Client: The target is an ABM domain-containing protein from a marine metagenome.

Target sequence: MSVMVTVEFPLQPGKRDEFIGLLREALKDTRAYDGNESVDTLVEHGDTSVLLIEKWQTAEHHKAYHQWRIDTGLGELIGPFVSGAPIVRYFDSNIA

Starting nanobody: EVQLVESGGGLVQAGGSLRLSCVASGITVRTHSLAWYRQPPGNERDWVATIRGDITKYADSVKGRFTVSRDNAKNTLYLQMNSLEPEDTATYYCWDWNDEIWGQGTLVTVSS

Modelled complex:
């Protein structure tokens, strides 16, 4: 069964629209990456965070994708927009 | 065990300079994506700079005044801060994107 992955980005104040624009482009590569099944982007009320809800074939597929992002510049790409580390969590899907 | 330890903070007059150090253990600074963040009193952390290999990137508020660098032999990340202003007053943290770990911070106070 697929796994659900959440990635939460704590935002710097006033950065919501720029960050969403960045994500629109970056997520094209995410959706094309081996093992990705879907990505939805959610914005927390008050613009304090962005949450990605992602579906992947396995946790290992997402871990490989995440390492690729770090190795290809994730830190300098998103650093200006975030106030803290992104939070990644893995969930079993379809349990309720 | 991965640790990042900042030092070099202190009190400095506006217009002055200060060099911060972040000594890493358990990782190699050469191969990691590393950053400086700062937290002004009563405010959230702000990104300052990132270094990955030979690539550096800076917040607009510090461009031309701050320089991030590293010394691979000492496994240490540096932040050279010039032309300091009172709004640069903050606790400065180093961050490792690869291991997702913070240092404990070093306080910089810039007086007018």
């Amino acid at each position: 069964m697929s796994v659900m992955v959440t990635v939460e980005f704590p935002l710097q104040p006033g950065k919501r629209d720029e960050f969403i624009g960045l994500l629109r482009e970056a997520l094209k590569d995410t959706r094309a990456y081996d093992g990705n099944e879907s990505v939805d982007t959610l914005v927390e009320h008050g613009d304090t965070s962005v949450l990605l809800i992602e579906k992947w074939q396995t946790a290992e597929h997402h871990k490989a994708y995440h390492q690729w992002r770090i190795d290809t510049g994730l830190g300098e790409l998103i650093g200006p927009f975030v106030s803290g580390a992104p939070i990644v969590r893995y969930f079993d899907s379809n349990i309720a | 065990e991965v640790q990042l330890v900042e030092s070099g903070g202190g009190l400095v007059q506006a217009g002055g300079s200060l060099r911060l150090s972040c000594v890493a253990s358990g990782i190699t600074v050469r191969t990691h994506s590393l950053a400086w963040y700062r937290q002004p009193p009563g405010n959230e952390r702000d990104w300052v700079a990132t270094i990955r290999g030979d690539i550096t990137k800076y917040a607009d508020s510090v461009k031309g005044r701050f320089t991030v660098s590293r010394d691979n032999a000492k496994n240490t990340l540096y932040l050279q801060m010039n032309s300091l202003e009172p709004e640069d007053t903050a606790t400065y943290y180093c961050w490792d994107w690869n291991d997702e770990i913070w240092g404990q911070g070093t306080l910089v106070t810039v007086s007018s």

Consultant: Every structure and outcome here is computed, so each verdict reflects a modelled interface and not a measurement.

Client: Numbering each chain sequentially, what does N98I do to the nanobody?

Consultant: Predicted affinity is much lower than for the starting design. N98, in CDR3, only grazes the target's helical residues Q67 and I70, and with isoleucine there the binder has no reliable placement. Such light contact does not explain the drop, though the loop may prefer a polar amide to a branched hydrocarbon.

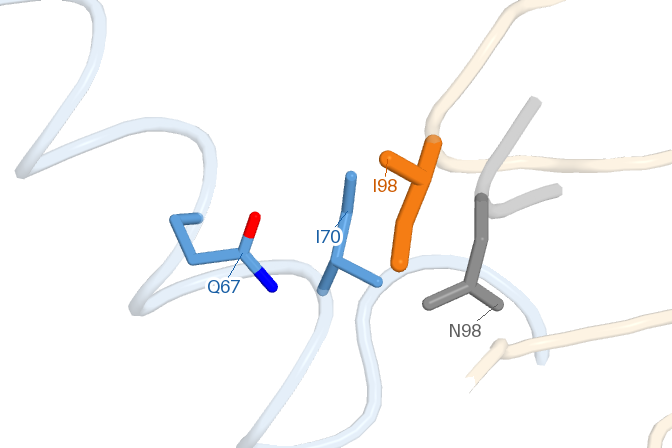
N98I is shown beside the target's Q67 and I70, with the old side chain gray, the new one orange and target residues blue. Only one of the repeated predictions is pictured each time, with dashes for its possible hydrogen bonds; the text follows the consensus of the predictions, so the two can differ.

Client: What about S33M?

Consultant: It scores far below the starting design. The binder's S33, in CDR1, lies at the edge of contact with the target's G75, and methionine leaves the docking uncertain. A long side chain may not fit where serine approaches the helix.

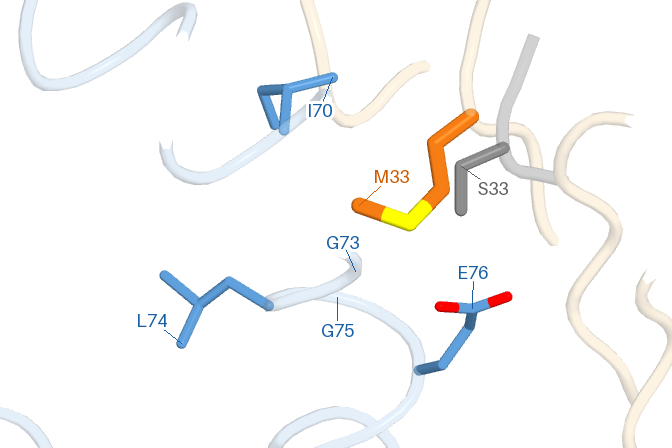
S33M is shown with the target's I70, G73, G75 and E76.

Client: And R52S, in CDR2?

Consultant: Predicted affinity is far lower. The binder's R52 forms a salt bridge with the target's E76, hydrogen-bonds to the backbone of D71 and rests against G73. Serine has neither the reach nor the charge for that job, which probably explains why no dependable complex emerges.

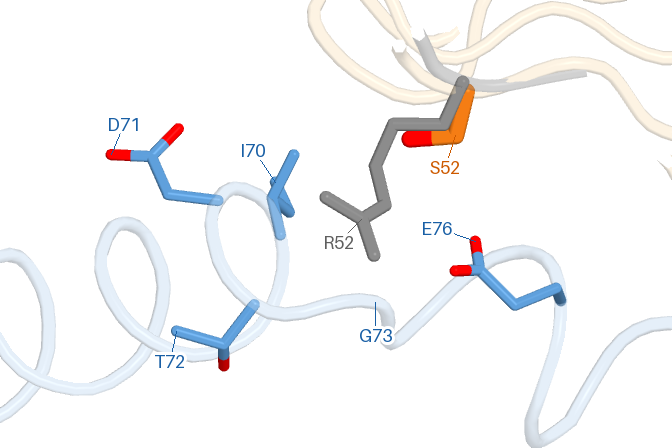
R52S, laid onto the earlier design's pose, is shown with the target's D71, G73 and E76.

Client: How does R52Y/W97L fare?

Consultant: This variant also falls far below the starting design, with no settled binding mode. Besides removing the arginine, it shrinks the binder's W97, whose broad CDR3 ring covers the target's G75, I78, G79 and P86. Either loss could matter, and the pair cannot separate them.

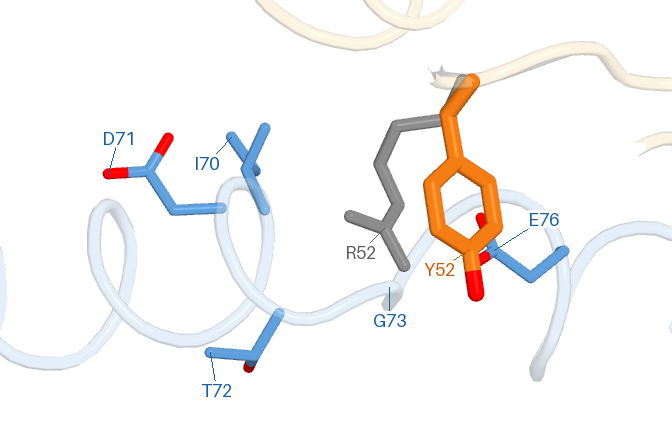
R52Y, laid onto the earlier design's pose, is shown near the target's D71, G73 and E76.

Client: What does R52Y do alone?

Consultant: Predicted affinity is again much lower, and the placement is unreliable even with the binder's W97 intact. Tyrosine is large and can donate a hydrogen bond, but it cannot form a salt bridge with the target's E76. I infer that bulk is no substitute for arginine's charged, flexible reach.

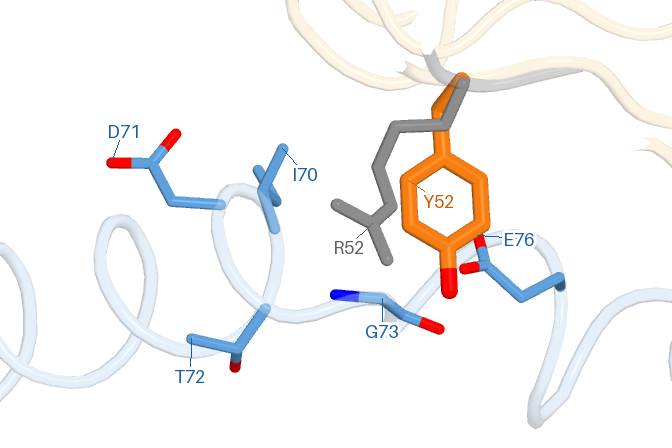
The single substitution R52Y, laid onto the earlier design's pose, is shown with the target's D71, G73 and E76.

Client: And combined as S33T/R52Y?

Consultant: The pair scores far below the starting design and yields no trustworthy pose. Threonine adds a methyl group near the target's G75. Since R52Y causes a large drop alone, we learn only that S33T does not rescue it.

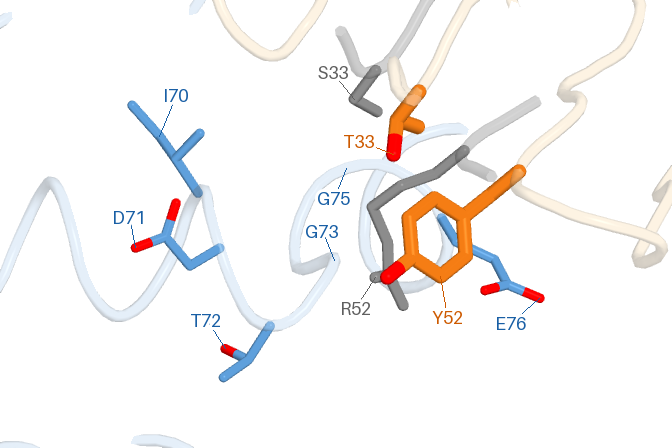
S33T/R52Y is shown with the target's D71, G73, G75 and E76.

Client: What happens with S33T/N98V?

Consultant: Predicted affinity is far lower, and the docking is unresolved. Both substitutions put branched side chains where the binder made only glancing contact, with the target's G75 and with Q67 and I70 respectively. Valine resembles the earlier isoleucine at binder position 98, but neither substitution can be blamed individually.

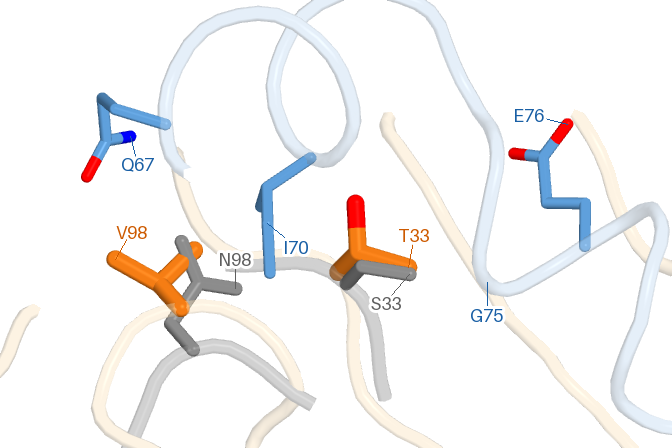
S33T/N98V is shown with the target's Q67, I70, G75 and E76.

Client: How about I55L?

Consultant: It scores below the starting design, by a plain but smaller margin. The binder's I55, in CDR2, just brushes the target's E76, and the leucine variant has no well-defined pose. The contacts offer little explanation, though moving the branch away from the backbone might alter the loop's shape.

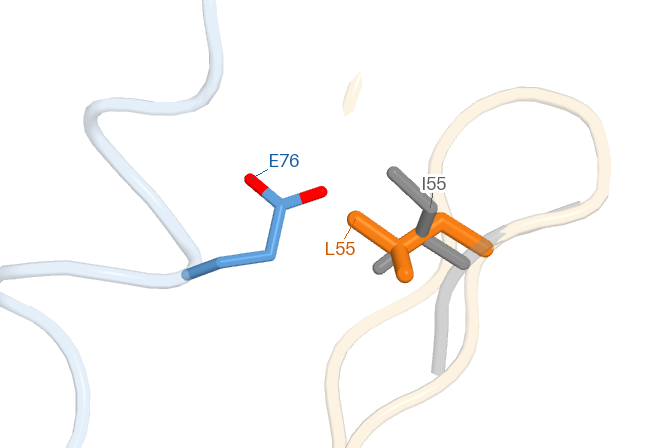
I55L is shown next to the target's E76.

Client: What comes of T50Y/W97D?

Consultant: Predicted affinity is much lower, with no credible placement. The binder's T50, in CDR2, sits against the target's G75 and E76, where tyrosine would need far more room. Aspartate replaces the binder's W97 with a short, charged group facing a largely nonpolar patch. Both are plausible causes.

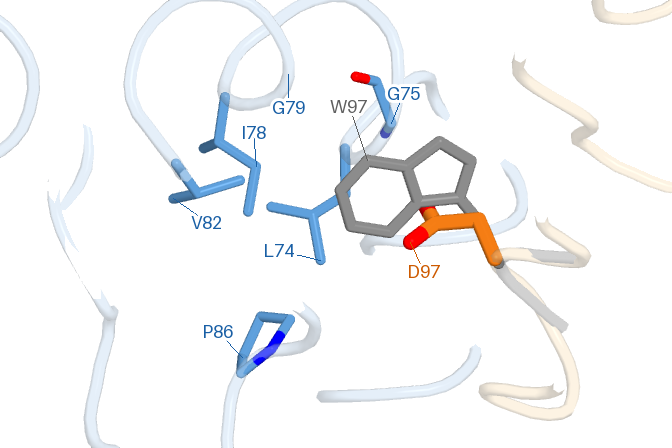
W97D, laid onto the earlier design's pose, is shown with the target's G75, I78, G79 and P86.

Client: And S33N/K57R?

Consultant: That variant ranks below the starting design, and its pose is uncertain. The binder's K57, in CDR2, lies along the target's E76 and hydrogen-bonds to its backbone. Arginine keeps the charge but has a broader tip, while asparagine enlarges binder position 33 near the target's G75. Either might disturb the fit.

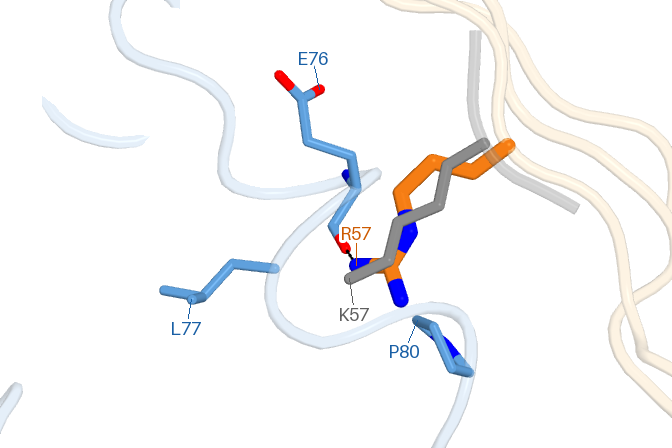
K57R is shown with the target's E76, L77 and P80.

Client: What about I55V/E100L?

Consultant: Predicted affinity is much higher, and this becomes the running best. The binder's E100, in CDR3, hardly reached the target's H66 and P86, whereas L100 nestles against H66 and the strand residue V88. The binder's V55 now makes fuller contact with the target's E76.

Nearby, the binder's W97 and N98 gain backbone hydrogen bonds with the target's H66, and N98 also bonds to Q67. Leucine probably suits that fairly nonpolar spot better than glutamate and helps seat CDR3, but the credit belongs to the pair.

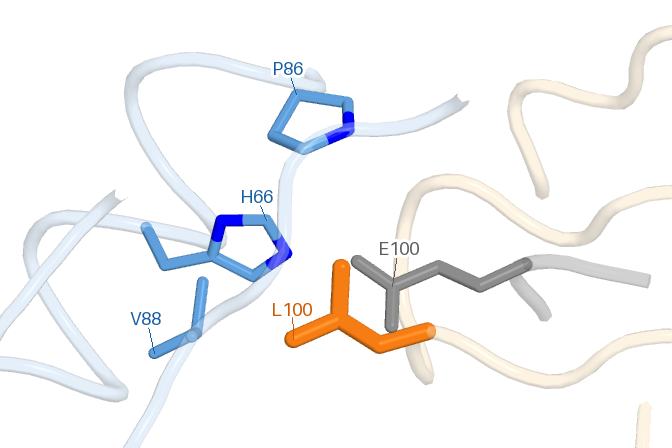
E100L is shown with the target's H66, P86 and V88.

Client: With both carried forward, what does N98F do?

Consultant: It scores far below the running best. The binder's F98 keeps the backbone hydrogen bond with the target's H66 and leans on I70 and D71, but the bonding to Q67 disappears, and the binder's L100 loses contact with H66. Together with the isoleucine and valine variants, this suggests that a hydrophobic side chain serves the loop less well than asparagine.

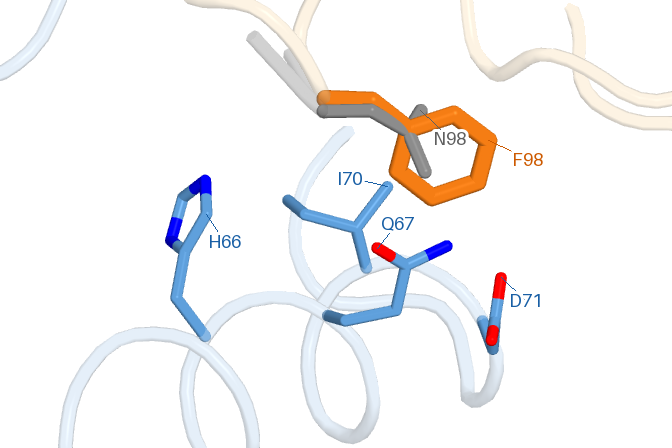
N98F is shown with the target's H66, Q67, I70 and D71.

Client: And W95L?

Consultant: Predicted affinity is higher, making this the running best. Leucine at this CDR3 position touches the target's A85, just as tryptophan did. The differences lie elsewhere: the binder's framework residue Y37 gains hydrogen bonds to the target's backbone at G79 and V82, and settles against V82.

Some contacts are lost, between the binder's Y37, V55 and W97 and the target's G84, E76 and I70 respectively. My inference is that the smaller side chain lets the framework sit more favorably, outweighing those losses.

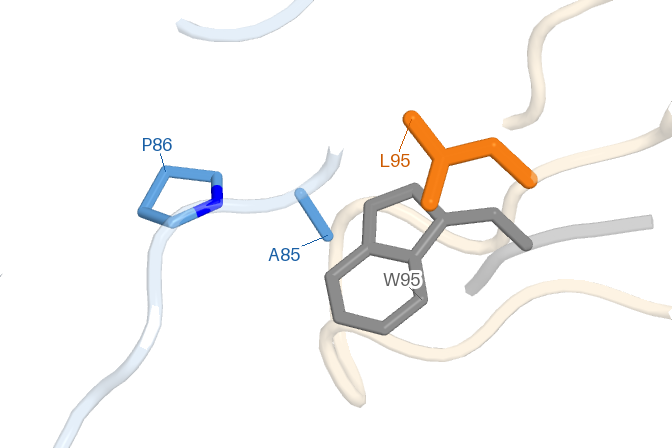
W95L is shown with the target's A85 and P86.

Client: Keeping W95L as well, how does T50Y/V55E do?

Consultant: It comes out far below the running best. The binder's Y50 still contacts the target's G75 and E76 but lacks threonine's hydrogen bond to the G75 backbone. The binder's E55 brings a negative charge close to the target's E76.

Although the binder's W97 regains contact with the target's I70, its Y37 loses the V82 hydrogen bond and the S83 contact, and its R52 loses a bond to the I70 backbone. Crowding and repulsion may both contribute.

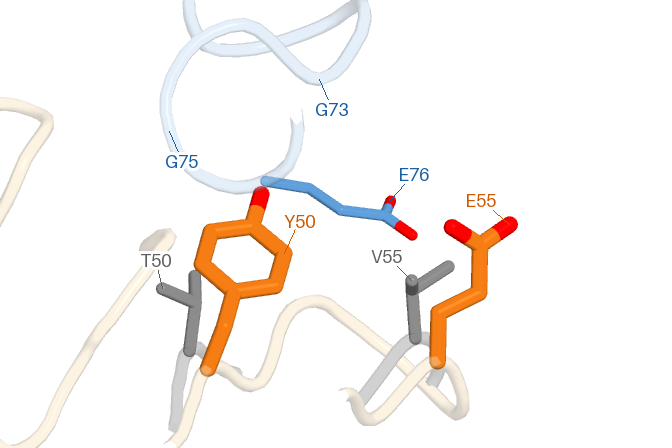
T50Y/V55E is shown with the target's G73, G75 and E76.

Client: What is the result for W97K?

Consultant: Predicted affinity is far lower than for the running best, with no convincing pose. The binder's W97 spreads over the target's G75, I78, G79, V82 and P86, and its backbone bonds to H66. Glycines leave the helix surface open to a flat ring, which a thin, charged lysine presumably cannot replace. The earlier leucine and aspartate variants agree, but only this one isolates the position.

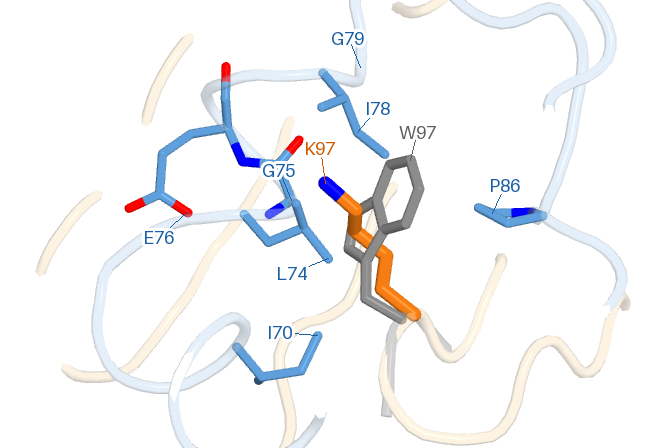
W97K, laid onto the earlier design's pose, is shown with the target's G75, I78, G79 and P86.

Client: And S33M/R52L?

Consultant: The variant scores far below the running best and cannot be placed reliably. Leucine can reproduce neither the binder R52's salt bridge to the target's E76 nor its hydrogen bonds to the I70 and D71 backbone. Methionine at binder position 33 already scored poorly alone, so both substitutions are suspect.

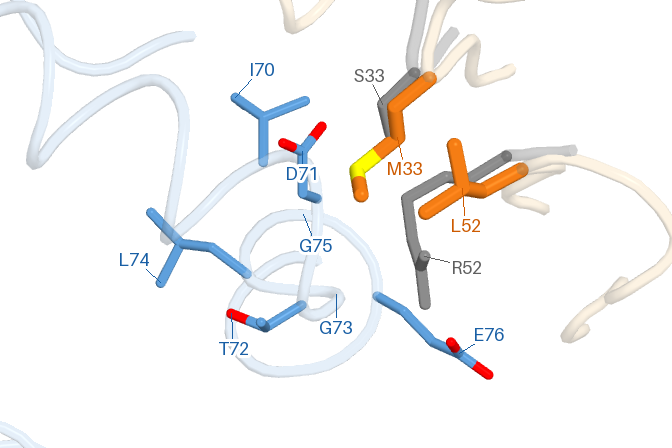
S33M/R52L is shown with the target's I70, D71, G75 and E76.

Client: What about R52N?

Consultant: Predicted affinity is much lower than for the running best. The binder's N52 still hydrogen-bonds to the target's I70 backbone, but the D71 bond and the E76 salt bridge are gone. The binder's K57 also loses its bond to the E76 backbone. Polarity alone appears insufficient, and every replacement tried here lacks arginine's positive charge.

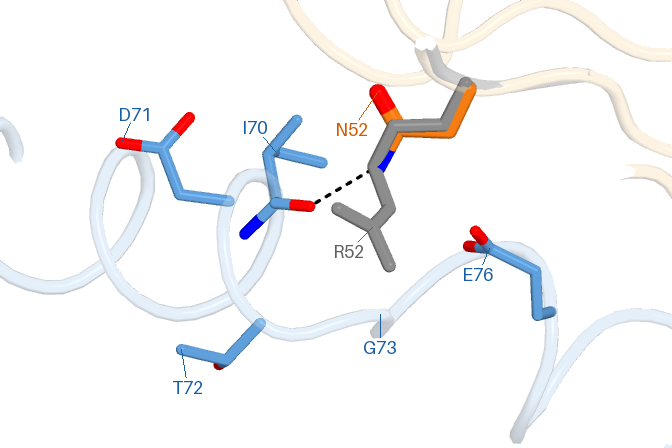
R52N is shown with the target's I70, D71 and E76.

Client: Which design is best overall?

Consultant: The one carrying I55V/W95L/E100L, which has a confidently modelled interface and much higher predicted affinity than the start.

Final sequence: EVQLVESGGGLVQAGGSLRLSCVASGITVRTHSLAWYRQPPGNERDWVATIRGDVTKYADSVKGRFTVSRDNAKNTLYLQMNSLEPEDTATYYCLDWNDLIWGQGTLVTVSS

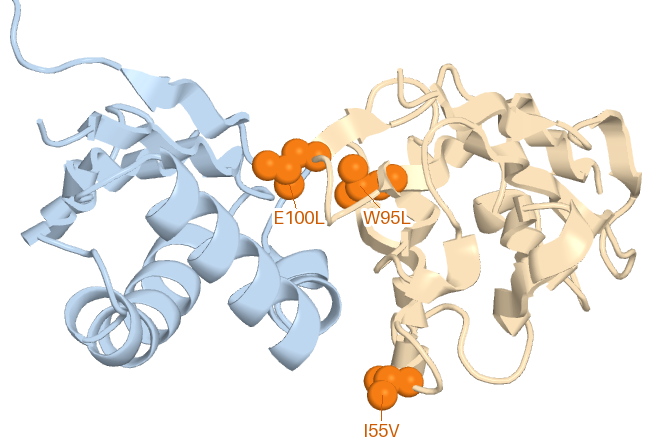
The whole final complex is shown with the target pale blue, the binder pale orange and the side chains that differ from the start as orange spheres.

Client: So what does this target want from a binder?

Consultant: The predictions favor arginine at binder position 52, pairing with the target's E76 and bonding to the I70 and D71 backbone, with the binder's T50 and K57 alongside. They favor a broad tryptophan at binder position 97 over the target's G75, I78, G79, V82 and P86, and asparagine at 98 beside H66 and I70.

Leucine is favored at binder position 95, where it seems to let Y37 reach the target's backbone. Leucine at 100, against the target's H66, A85, P86 and V88, is favored together with valine at 55. The framework's R45, W47 and W102 also contact the target's Q12, G79 with P80, and G84 respectively, though no variant tests them.

The predictions argue against replacing the binder's R52 or W97, putting hydrophobic residues at 98, methionine at 33 or leucine at 55. On evidence from paired substitutions only, they also discourage bulk at binder position 50 and a negative charge at 55, next to the target's E76.